Side-chain choices in a nanobody against an HPt domain protein

The target is a protein from Spirochaetota that contains a histidine phosphotransfer (HPt) domain; the sequence used may be just one domain of it. The site is a largely helical surface with an adjoining loop, where several acidic side chains lie among hydrophobic ones and a lysine.

Target sequence: MEHFDKIALIKRVKNNDSLLSKLIEIAKEDIPEDIKTLEIQFKNAEYSKMKETAHSIKGTGLNMSFDYLAEIALELEKINETEYNSIPELITSLKNEFALLLKEL

Starting nanobody (VHH): QVQLVESGGGLVQAGGSLRLSCAASGYTSDIYGMGWYRQAPGKERELVAGILTLSGITYYADSVKGRFTISRDNAKNTVYLQMNSLKPEDTAVYYCAAKDIFDSGYDYWGQGTQVTVSS

Structure prediction before any mutation:
């Protein structure tokens, strides 16, 4: 499982099916909202705020064992000025990764 | 603690191709991204292409999109840059770089390899 490590997440919530279902539903609402926020911040050249939003997405990704999503968010969080031209492509990758995750949830 | 060694540069005619290699050694377990930068004389160093080590996601500068391809051989800790349809403006020293997962702000850099594209 490269996009979503469901076994790791089930272990993290100690096989609590009710908690697992709640966390998944929260992530389904929060992640796309944060990606939208991150994209707006980029378009407004608010790079410091964009990095804070990326940090939040990374945290959610790590908590849910969405390791690929968290890695993309990490790059956006750490991106420096010489790499800013790659931000649109990284945002697209973040959206695509989340769409793949939704198929496995 | 990570060493990067580039190879594959040289002189090529416009429209030609080159393949750059970057071998990483040392404590590579904390490297989450690798990439290529270039610097032409009198210009600032600029990103060419990057690859994330876990997801394999790649990204490119607009100026090389569709012509260059970055790839990684995980078994050899080696990153490649396939450069096709080369133009004189691609002439530069190409540097391999690696990114650490720690929040140190520290990047690792190779010594660079010269690519020269003649008309």
């Amino acid at each position: 499982m490269e996009h979503f490590d469901k076994i790791a997440l089930i272990k993290r919530v100690k096989n609590n099916d009710s908690l697992l279902s709640k966390l998944i539903e929260i992530a389904k609402e929060d992640i796309p909202e944060d990606i939208k926020t991150l994209e707006i911040q980029f378009k407004n050249a608010e790079y410091s705020k964009m990095k804070e939003t990326a940090h939040s997405i990374k945290g959610t990704g790590l908590n849910m064992s969405f390791d690929y999503l968290a890695e993309i968010a990490l790059e956006l969080e750490k991106i420096n000025e010489t790499e800013y031209n790659s931000i649109p492509e990284l945002i697209t990758s973040l959206k695509n990764e989340f769409a793949l995750l939704l198929k496995e949830l | 603690q990570v060493q990067l060694v580039e190879s594959g540069g040289g002189l090529v005619q416009a429209g030609g191709s080159l393949r750059l290699s970057c071998a990483a050694s040392g404590y590579t377990s904390d490297i989450y991204g690798m990439g290529w930068y270039r610097q032409a004389p009198g210009k600032e160093r600029e990103l060419v292409a990057g690859i994330l080590t876990l997801s394999g996601i790649t990204y490119y500068a607009d100026s090389v999109k569709g012509r260059f391809t970055i790839s990684r051989d995980n078994a050899k800790n080696t990153v490649y840059l396939q450069m096709n349809s080369l133009k004189p403006e691609d002439t530069a020293v190409y540097y391999c770089a690696a990114k650490d997962i720690f929040d140190s702000g520290y990047d690792y850099w190779g010594q660079g390899t010269q690519v020269t594209v003649s008309s």

All structures and binding outcomes here are computed predictions, and none comes from an experiment. Residues are numbered sequentially along each chain, not by an antibody scheme. Each round makes substitutions in the parent sequence, the best nanobody so far, and is compared with it.

1. What happens with glutamate in place of Tyr32, in CDR1? Result: the variant ranks far lower, and the model cannot place it with confidence. Tyr32 lies against target Leu74, Glu75 and Lys78 and hydrogen-bonds to Glu75. Glutamate removes the ring and would bring a negative charge near that acid, which probably costs both packing and polar fit.

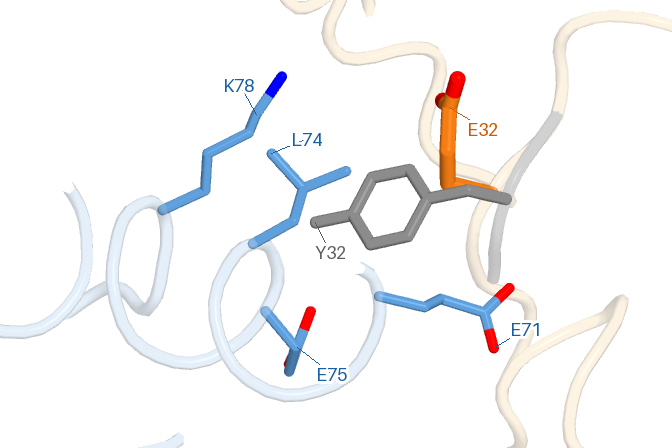
Glutamate in place of Tyr32, laid onto the parent's pose near target Leu74, Glu75 and Lys78, with the old side chain gray, the new one orange and target residues blue. Each close-up shows one of several predicted models, with close polar atoms joined by dashes; the text counts only contacts that most of the models share.

2. How does histidine fare in place of Ser55, in CDR2? Result: it is strongly disfavored by the calculation. Ser55 rests on target Tyr68 and hydrogen-bonds to Glu71 through both backbone and side chain. The variant has no reliable pose, perhaps because a ring cannot fit where the small hydroxyl does.

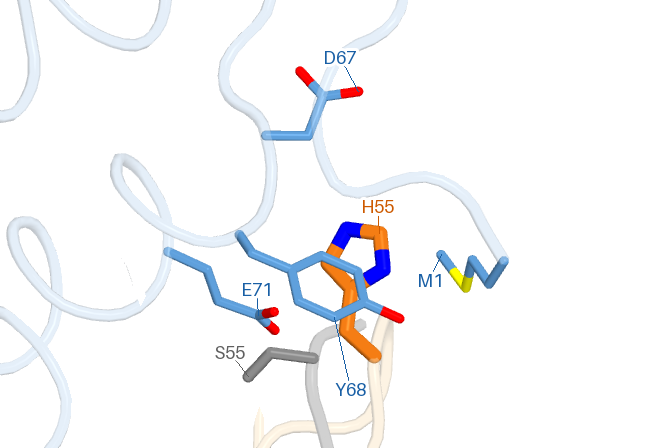
Histidine in place of Ser55, with target Asp67, Tyr68 and Glu71.

3. What does lysine do in place of Tyr59, in CDR2? Result: the modelled interaction gets weaker. Tyrosine hydrogen-bonds to target Glu75 and covers Ser86, Glu89 and Leu90. Lysine forms salt bridges with Glu75 and Glu83 but keeps only Ser86 of that packing. The binder also loses Tyr37's packing and Lys99's salt bridge with target Glu83, and Tyr60's backbone bond to target Glu89, while its Asp103 gains a backbone bond to target Lys78. The new charge pairs apparently cannot repay these losses.

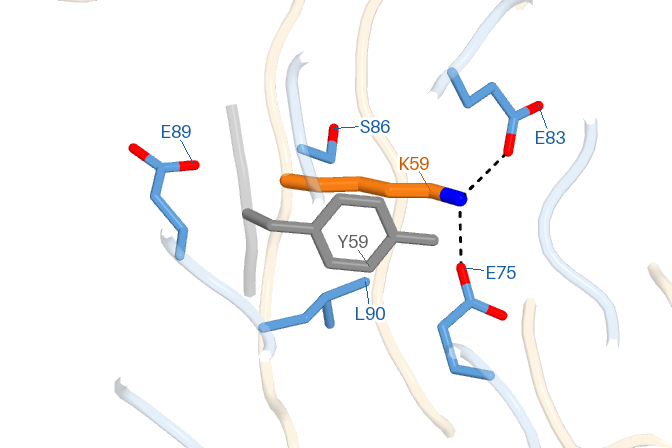
Lysine in place of Tyr59, with target Glu75, Glu83, Ser86, Glu89 and Leu90.

4. What follows from tryptophan in place of Tyr32? Result: a much weaker binder is expected, and its placement is uncertain. Tryptophan is aromatic but larger, and lacks the hydroxyl that can bond to target Glu75. Aromatic character alone seems insufficient here.

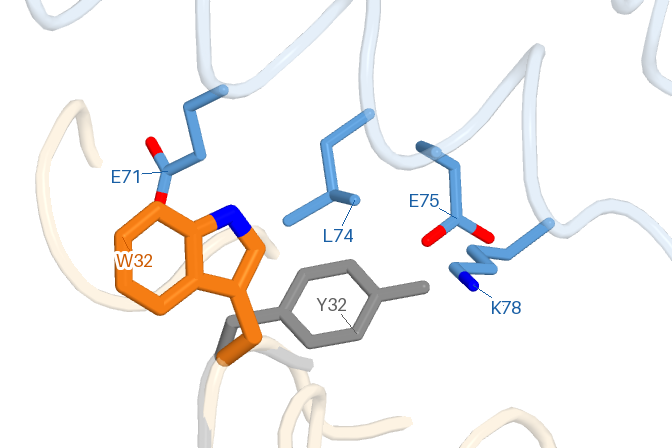
Tryptophan in place of Tyr32, with target Leu74, Glu75 and Lys78.

5. How does isoleucine compare in place of Leu52, in CDR2? Result: the predicted effect is strongly negative. Leu52 nestles against target Glu71, Ile72 and Glu75, whereas the variant finds no dependable pose. Isoleucine is equally large but branches nearer the backbone, suggesting that shape matters as well as hydrophobicity.

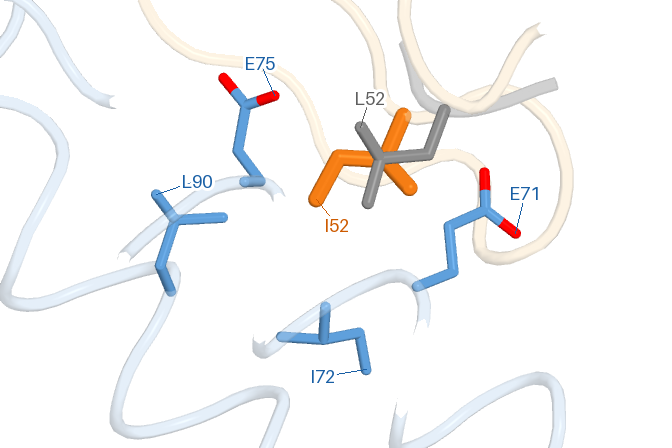
Isoleucine in place of Leu52, with target Glu71, Ile72 and Glu75.

6. What comes of glutamine in place of Ile101 and glycine in place of Asp103, both in CDR3? Result: the pair ranks higher and becomes the parent sequence. Gln101, like isoleucine, only brushes target Leu74 and Lys78. Asp103 has no lasting contact, but Gly103 makes a backbone hydrogen bond to target Lys78, while binder Asp100 loses its own. Binder Tyr106 gains a hydrogen bond to target Glu83. A more flexible, less acidic loop may settle better here, though neither substitution can be credited alone.

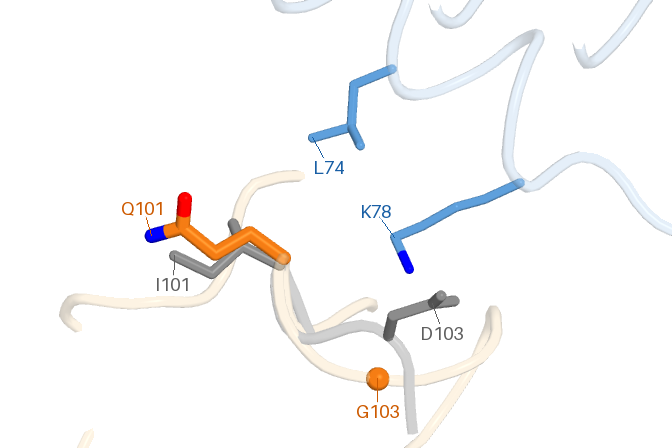
Glutamine in place of Ile101 and glycine in place of Asp103, with target Leu74 and Lys78.

7. What is the effect of valine in place of Ile57, in CDR2? Result: the calculation favors it, and it joins the parent sequence. Both side chains pack against target Ile72 and Ser93. Valine, one carbon smaller, may fit more easily, but the unchanged contacts do not explain the gain.

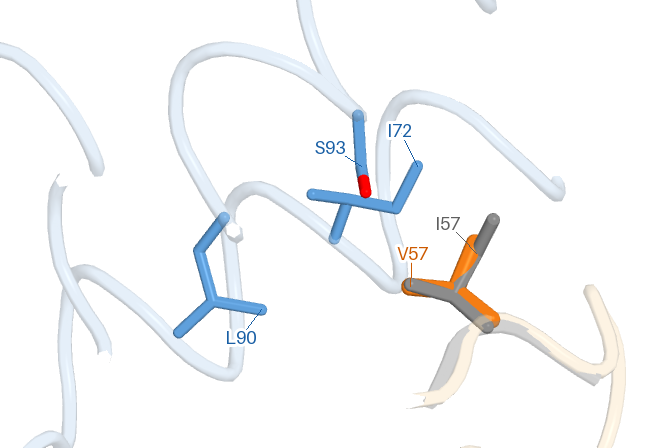
Valine in place of Ile57, with target Ile72, Leu90 and Ser93.

8. What happens with lysine in place of Ser55 and glutamate in place of Asp100, in CDR3? Result: the modelled interaction gets much weaker, with no trustworthy pose. Asp100 only grazes target Lys78, while Ser55 bonds to target Glu71. Lysine could complement that acid in charge, yet may be too bulky, as suspected for histidine. The two effects cannot be separated.

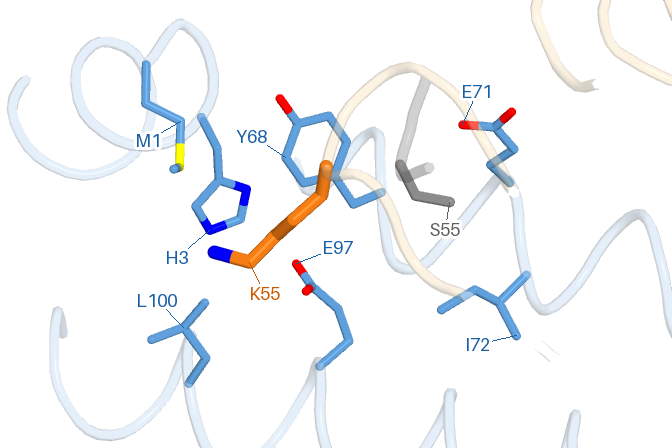
Lysine in place of Ser55, with target residues including Tyr68, Glu71 and Ile72.

9. How does the nanobody respond to isoleucine in place of Leu52 and proline in place of Gly103? Result: it ranks far lower and cannot be positioned reliably. Isoleucine alone is already enough to do this in round 5. Proline restricts the backbone and could disturb Gly103's bond to target Lys78, but its share is unknown.

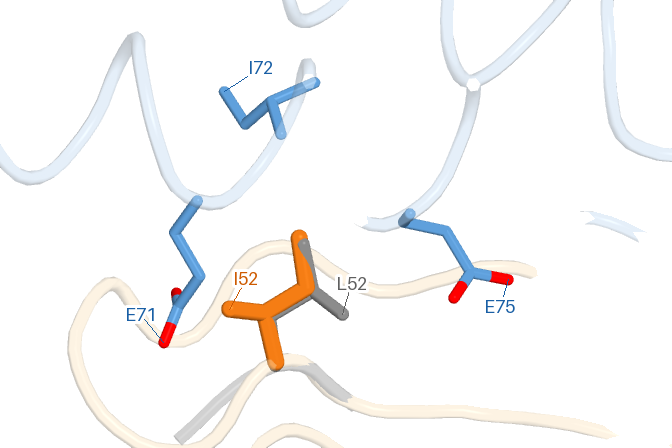
Isoleucine in place of Leu52, laid onto the parent's pose, with target Glu71, Ile72 and Glu75.

10. What about methionine in place of Leu52? Result: this is expected to be a far weaker binder. Methionine touches the same target residues, Glu71, Ile72 and Glu75, and binder Tyr37 gains packing on target Glu83. The contacts do not account for the drop; possibly a flexible, unbranched chain fills the space less snugly than leucine.

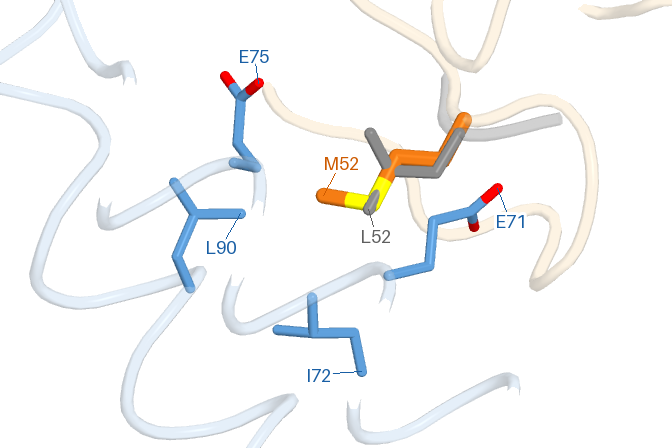
Methionine in place of Leu52, with target Glu71, Ile72 and Glu75.

11. What do histidine in place of Tyr32 and proline in place of Ser55 do together? Result: the calculation heavily disfavors them and settles on no clear pose. Histidine has a shorter reach toward target Glu75, and proline has neither a hydroxyl nor a backbone NH to offer target Glu71. Either could be responsible.

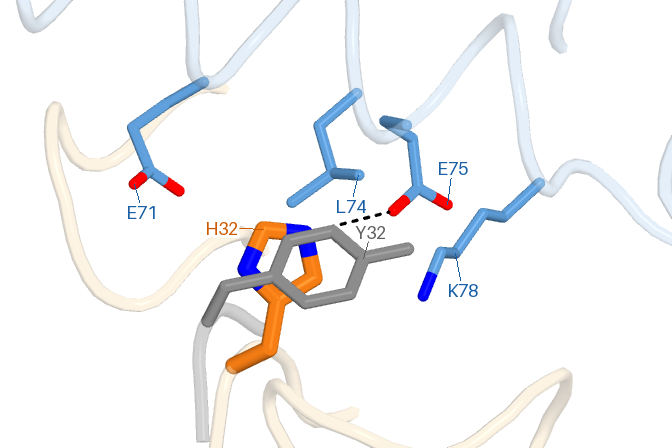
Histidine in place of Tyr32, with target Leu74, Glu75 and Lys78.

12. What follows from aspartate in place of Ser29, in CDR1, and leucine in place of Thr53, in CDR2? Result: the predicted effect is positive, and both enter the parent sequence. Position 29 has no steady target contact before or after. Thr53 makes a backbone hydrogen bond to target Glu71, which Leu53 only skims in this model. The contacts explain neither the gain nor which substitution supplies it.

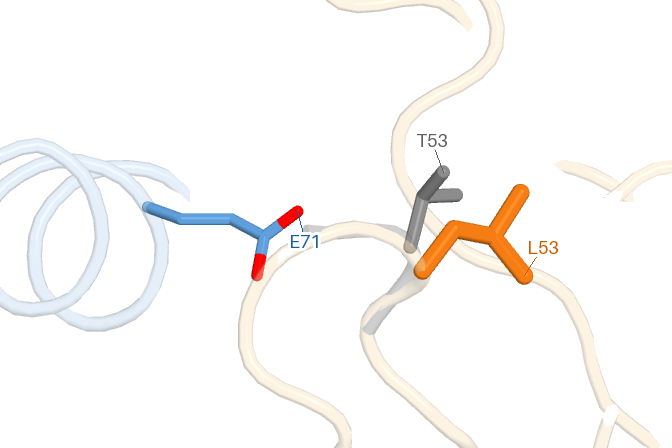
Leucine in place of Thr53, with target Glu71.

13. How does alanine fare in place of Gly33, in CDR1? Result: a stronger binder is expected, so alanine is carried forward. Neither residue makes lasting contact with the target. Alanine limits backbone freedom and may steady the neighboring Tyr32, although the contacts offer no evidence of this.

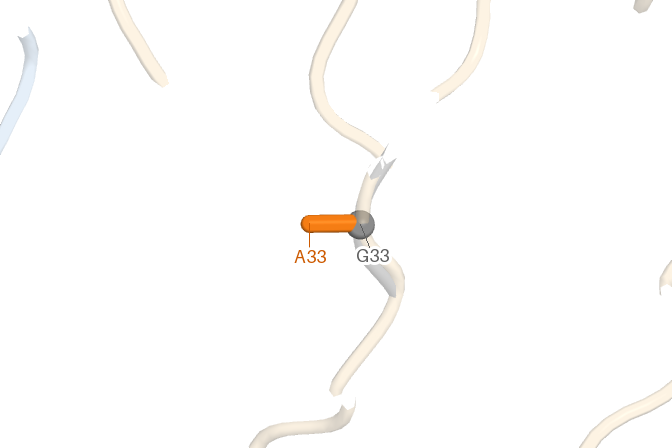
Alanine in place of Gly33, with no target residue close enough to be drawn.

14. What is the effect of glycine in place of Tyr32? Result: the variant ranks far below the parent sequence and has no credible pose. Glycine leaves no side chain to cover target Leu74 and Lys78 or bond to Glu75. Taken with the other replacements, this suggests that tyrosine's particular combination of ring, reach and hydroxyl matters.

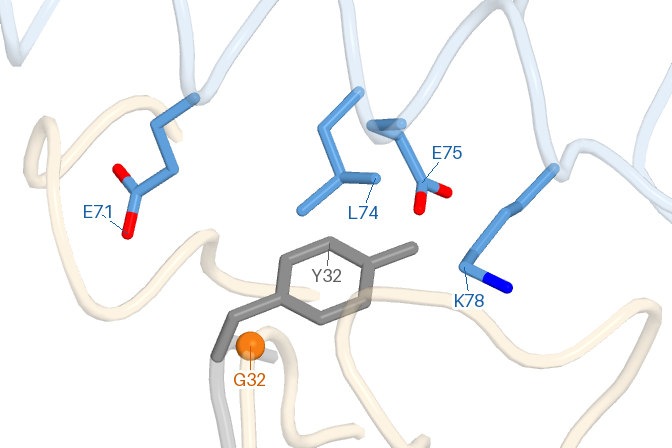
Glycine in place of Tyr32, laid onto the parent's pose, with target Leu74, Glu75 and Lys78.

15. What does asparagine do in place of Leu54, in CDR2? Result: the modelled interaction weakens sharply, and the pose becomes uncertain. Leu54 leans on target Asp67 and Tyr68, with a backbone hydrogen bond to Glu71. Asparagine could in principle keep that bond, so the likelier loss is nonpolar packing against the target tyrosine.

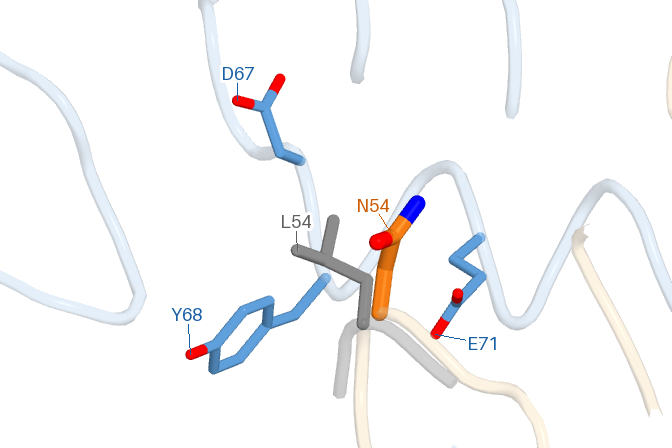
Asparagine in place of Leu54, laid onto the parent's pose, with target Asp67, Tyr68 and Glu71.

16. What comes of glycine in place of Leu52 and asparagine in place of Gly105, in CDR3? Result: the predicted effect is large and negative. Gly52 gives up leucine's packing and scarcely reaches target Glu75. Asn105 hydrogen-bonds to target Asn80, which glycine only brushes. Binder Leu54, Ser55 and Val57 gain contacts with target Glu71, Glu75 and Glu89, respectively. However, binder Tyr32 loses its bond to Glu75 and packing on Lys78, and binder Tyr37 its bond to Glu83. Removing leucine plausibly shifts the interface, though the substitutions are not tested apart.

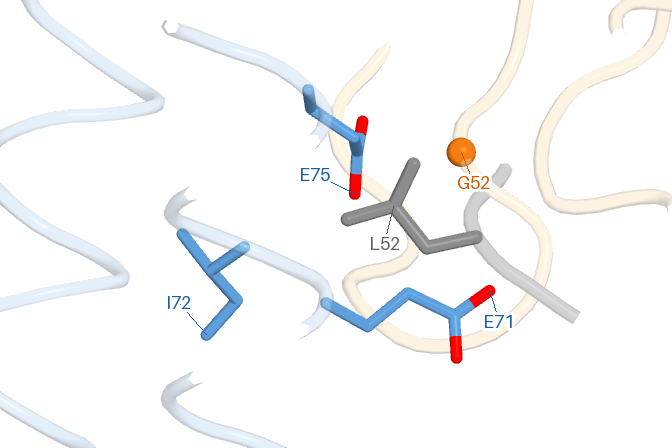
Glycine in place of Leu52, with target Glu71, Ile72 and Glu75.

17. What happens with lysine in place of Asp100? Result: it is strongly disfavored by the calculation, which yields no secure pose. Asp100 hardly touches target Lys78, so direct contacts explain little. Lysine might be repelled by that residue, but the glutamate variant in round 8 also ranks far lower, albeit with a second substitution. The short aspartate may help shape CDR3.

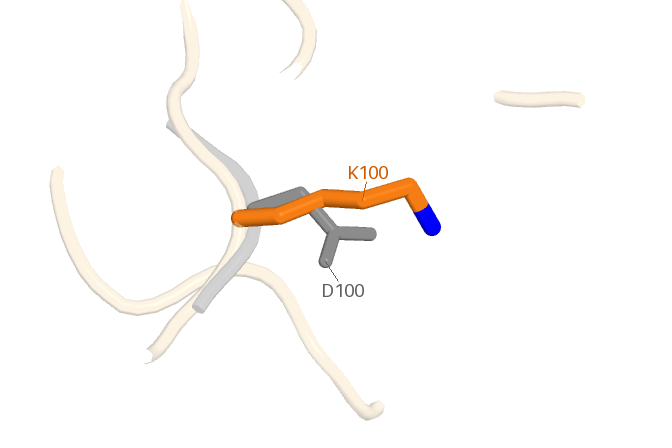
Lysine in place of Asp100, laid onto the parent's pose, with no target residue close enough to be drawn.

The best design is the one from round 13, carrying Asp29, Ala33, Leu53, Val57, Gln101 and Gly103. It ranks far higher than the starting nanobody and has a confidently predicted interface, in which Leu53 does make a backbone hydrogen bond to target Glu71.

Final sequence: QVQLVESGGGLVQAGGSLRLSCAASGYTDDIYAMGWYRQAPGKERELVAGILLLSGVTYYADSVKGRFTISRDNAKNTVYLQMNSLKPEDTAVYYCAAKDQFGSGYDYWGQGTQVTVSS

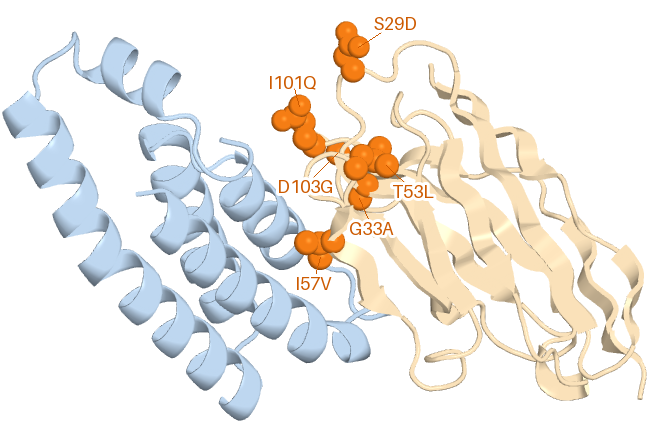
The whole final complex, with the target pale blue, the binder pale orange and the side chains that differ from the start as orange spheres.

For this target, the predictions favor a closely fitted mix of packing and hydrogen bonds. Binder Tyr32 and Tyr59 each supply a broad ring and a hydrogen bond to target Glu75. CDR2 does best with leucine at 52 against target Ile72, leucine at 54 against target Tyr68, a small serine at 55 bonding to target Glu71, and a compact valine at 57. CDR3 holds target Lys78 through the backbone of Gln101 and Gly103, and is best left with aspartate at 100. Further contacts, whose binder residues are never substituted, link Lys99 to target Glu75 and Glu83; Tyr37, Leu47 and Tyr106 to target Glu83; and Tyr60 and Lys65 to target Glu89.

The calculations argue against replacing Tyr32 or Leu52 even with similar residues, enlarging position 55, making position 54 polar, or adding lysine simply because the site is acidic. They favor keeping the central side chains and making changes around them.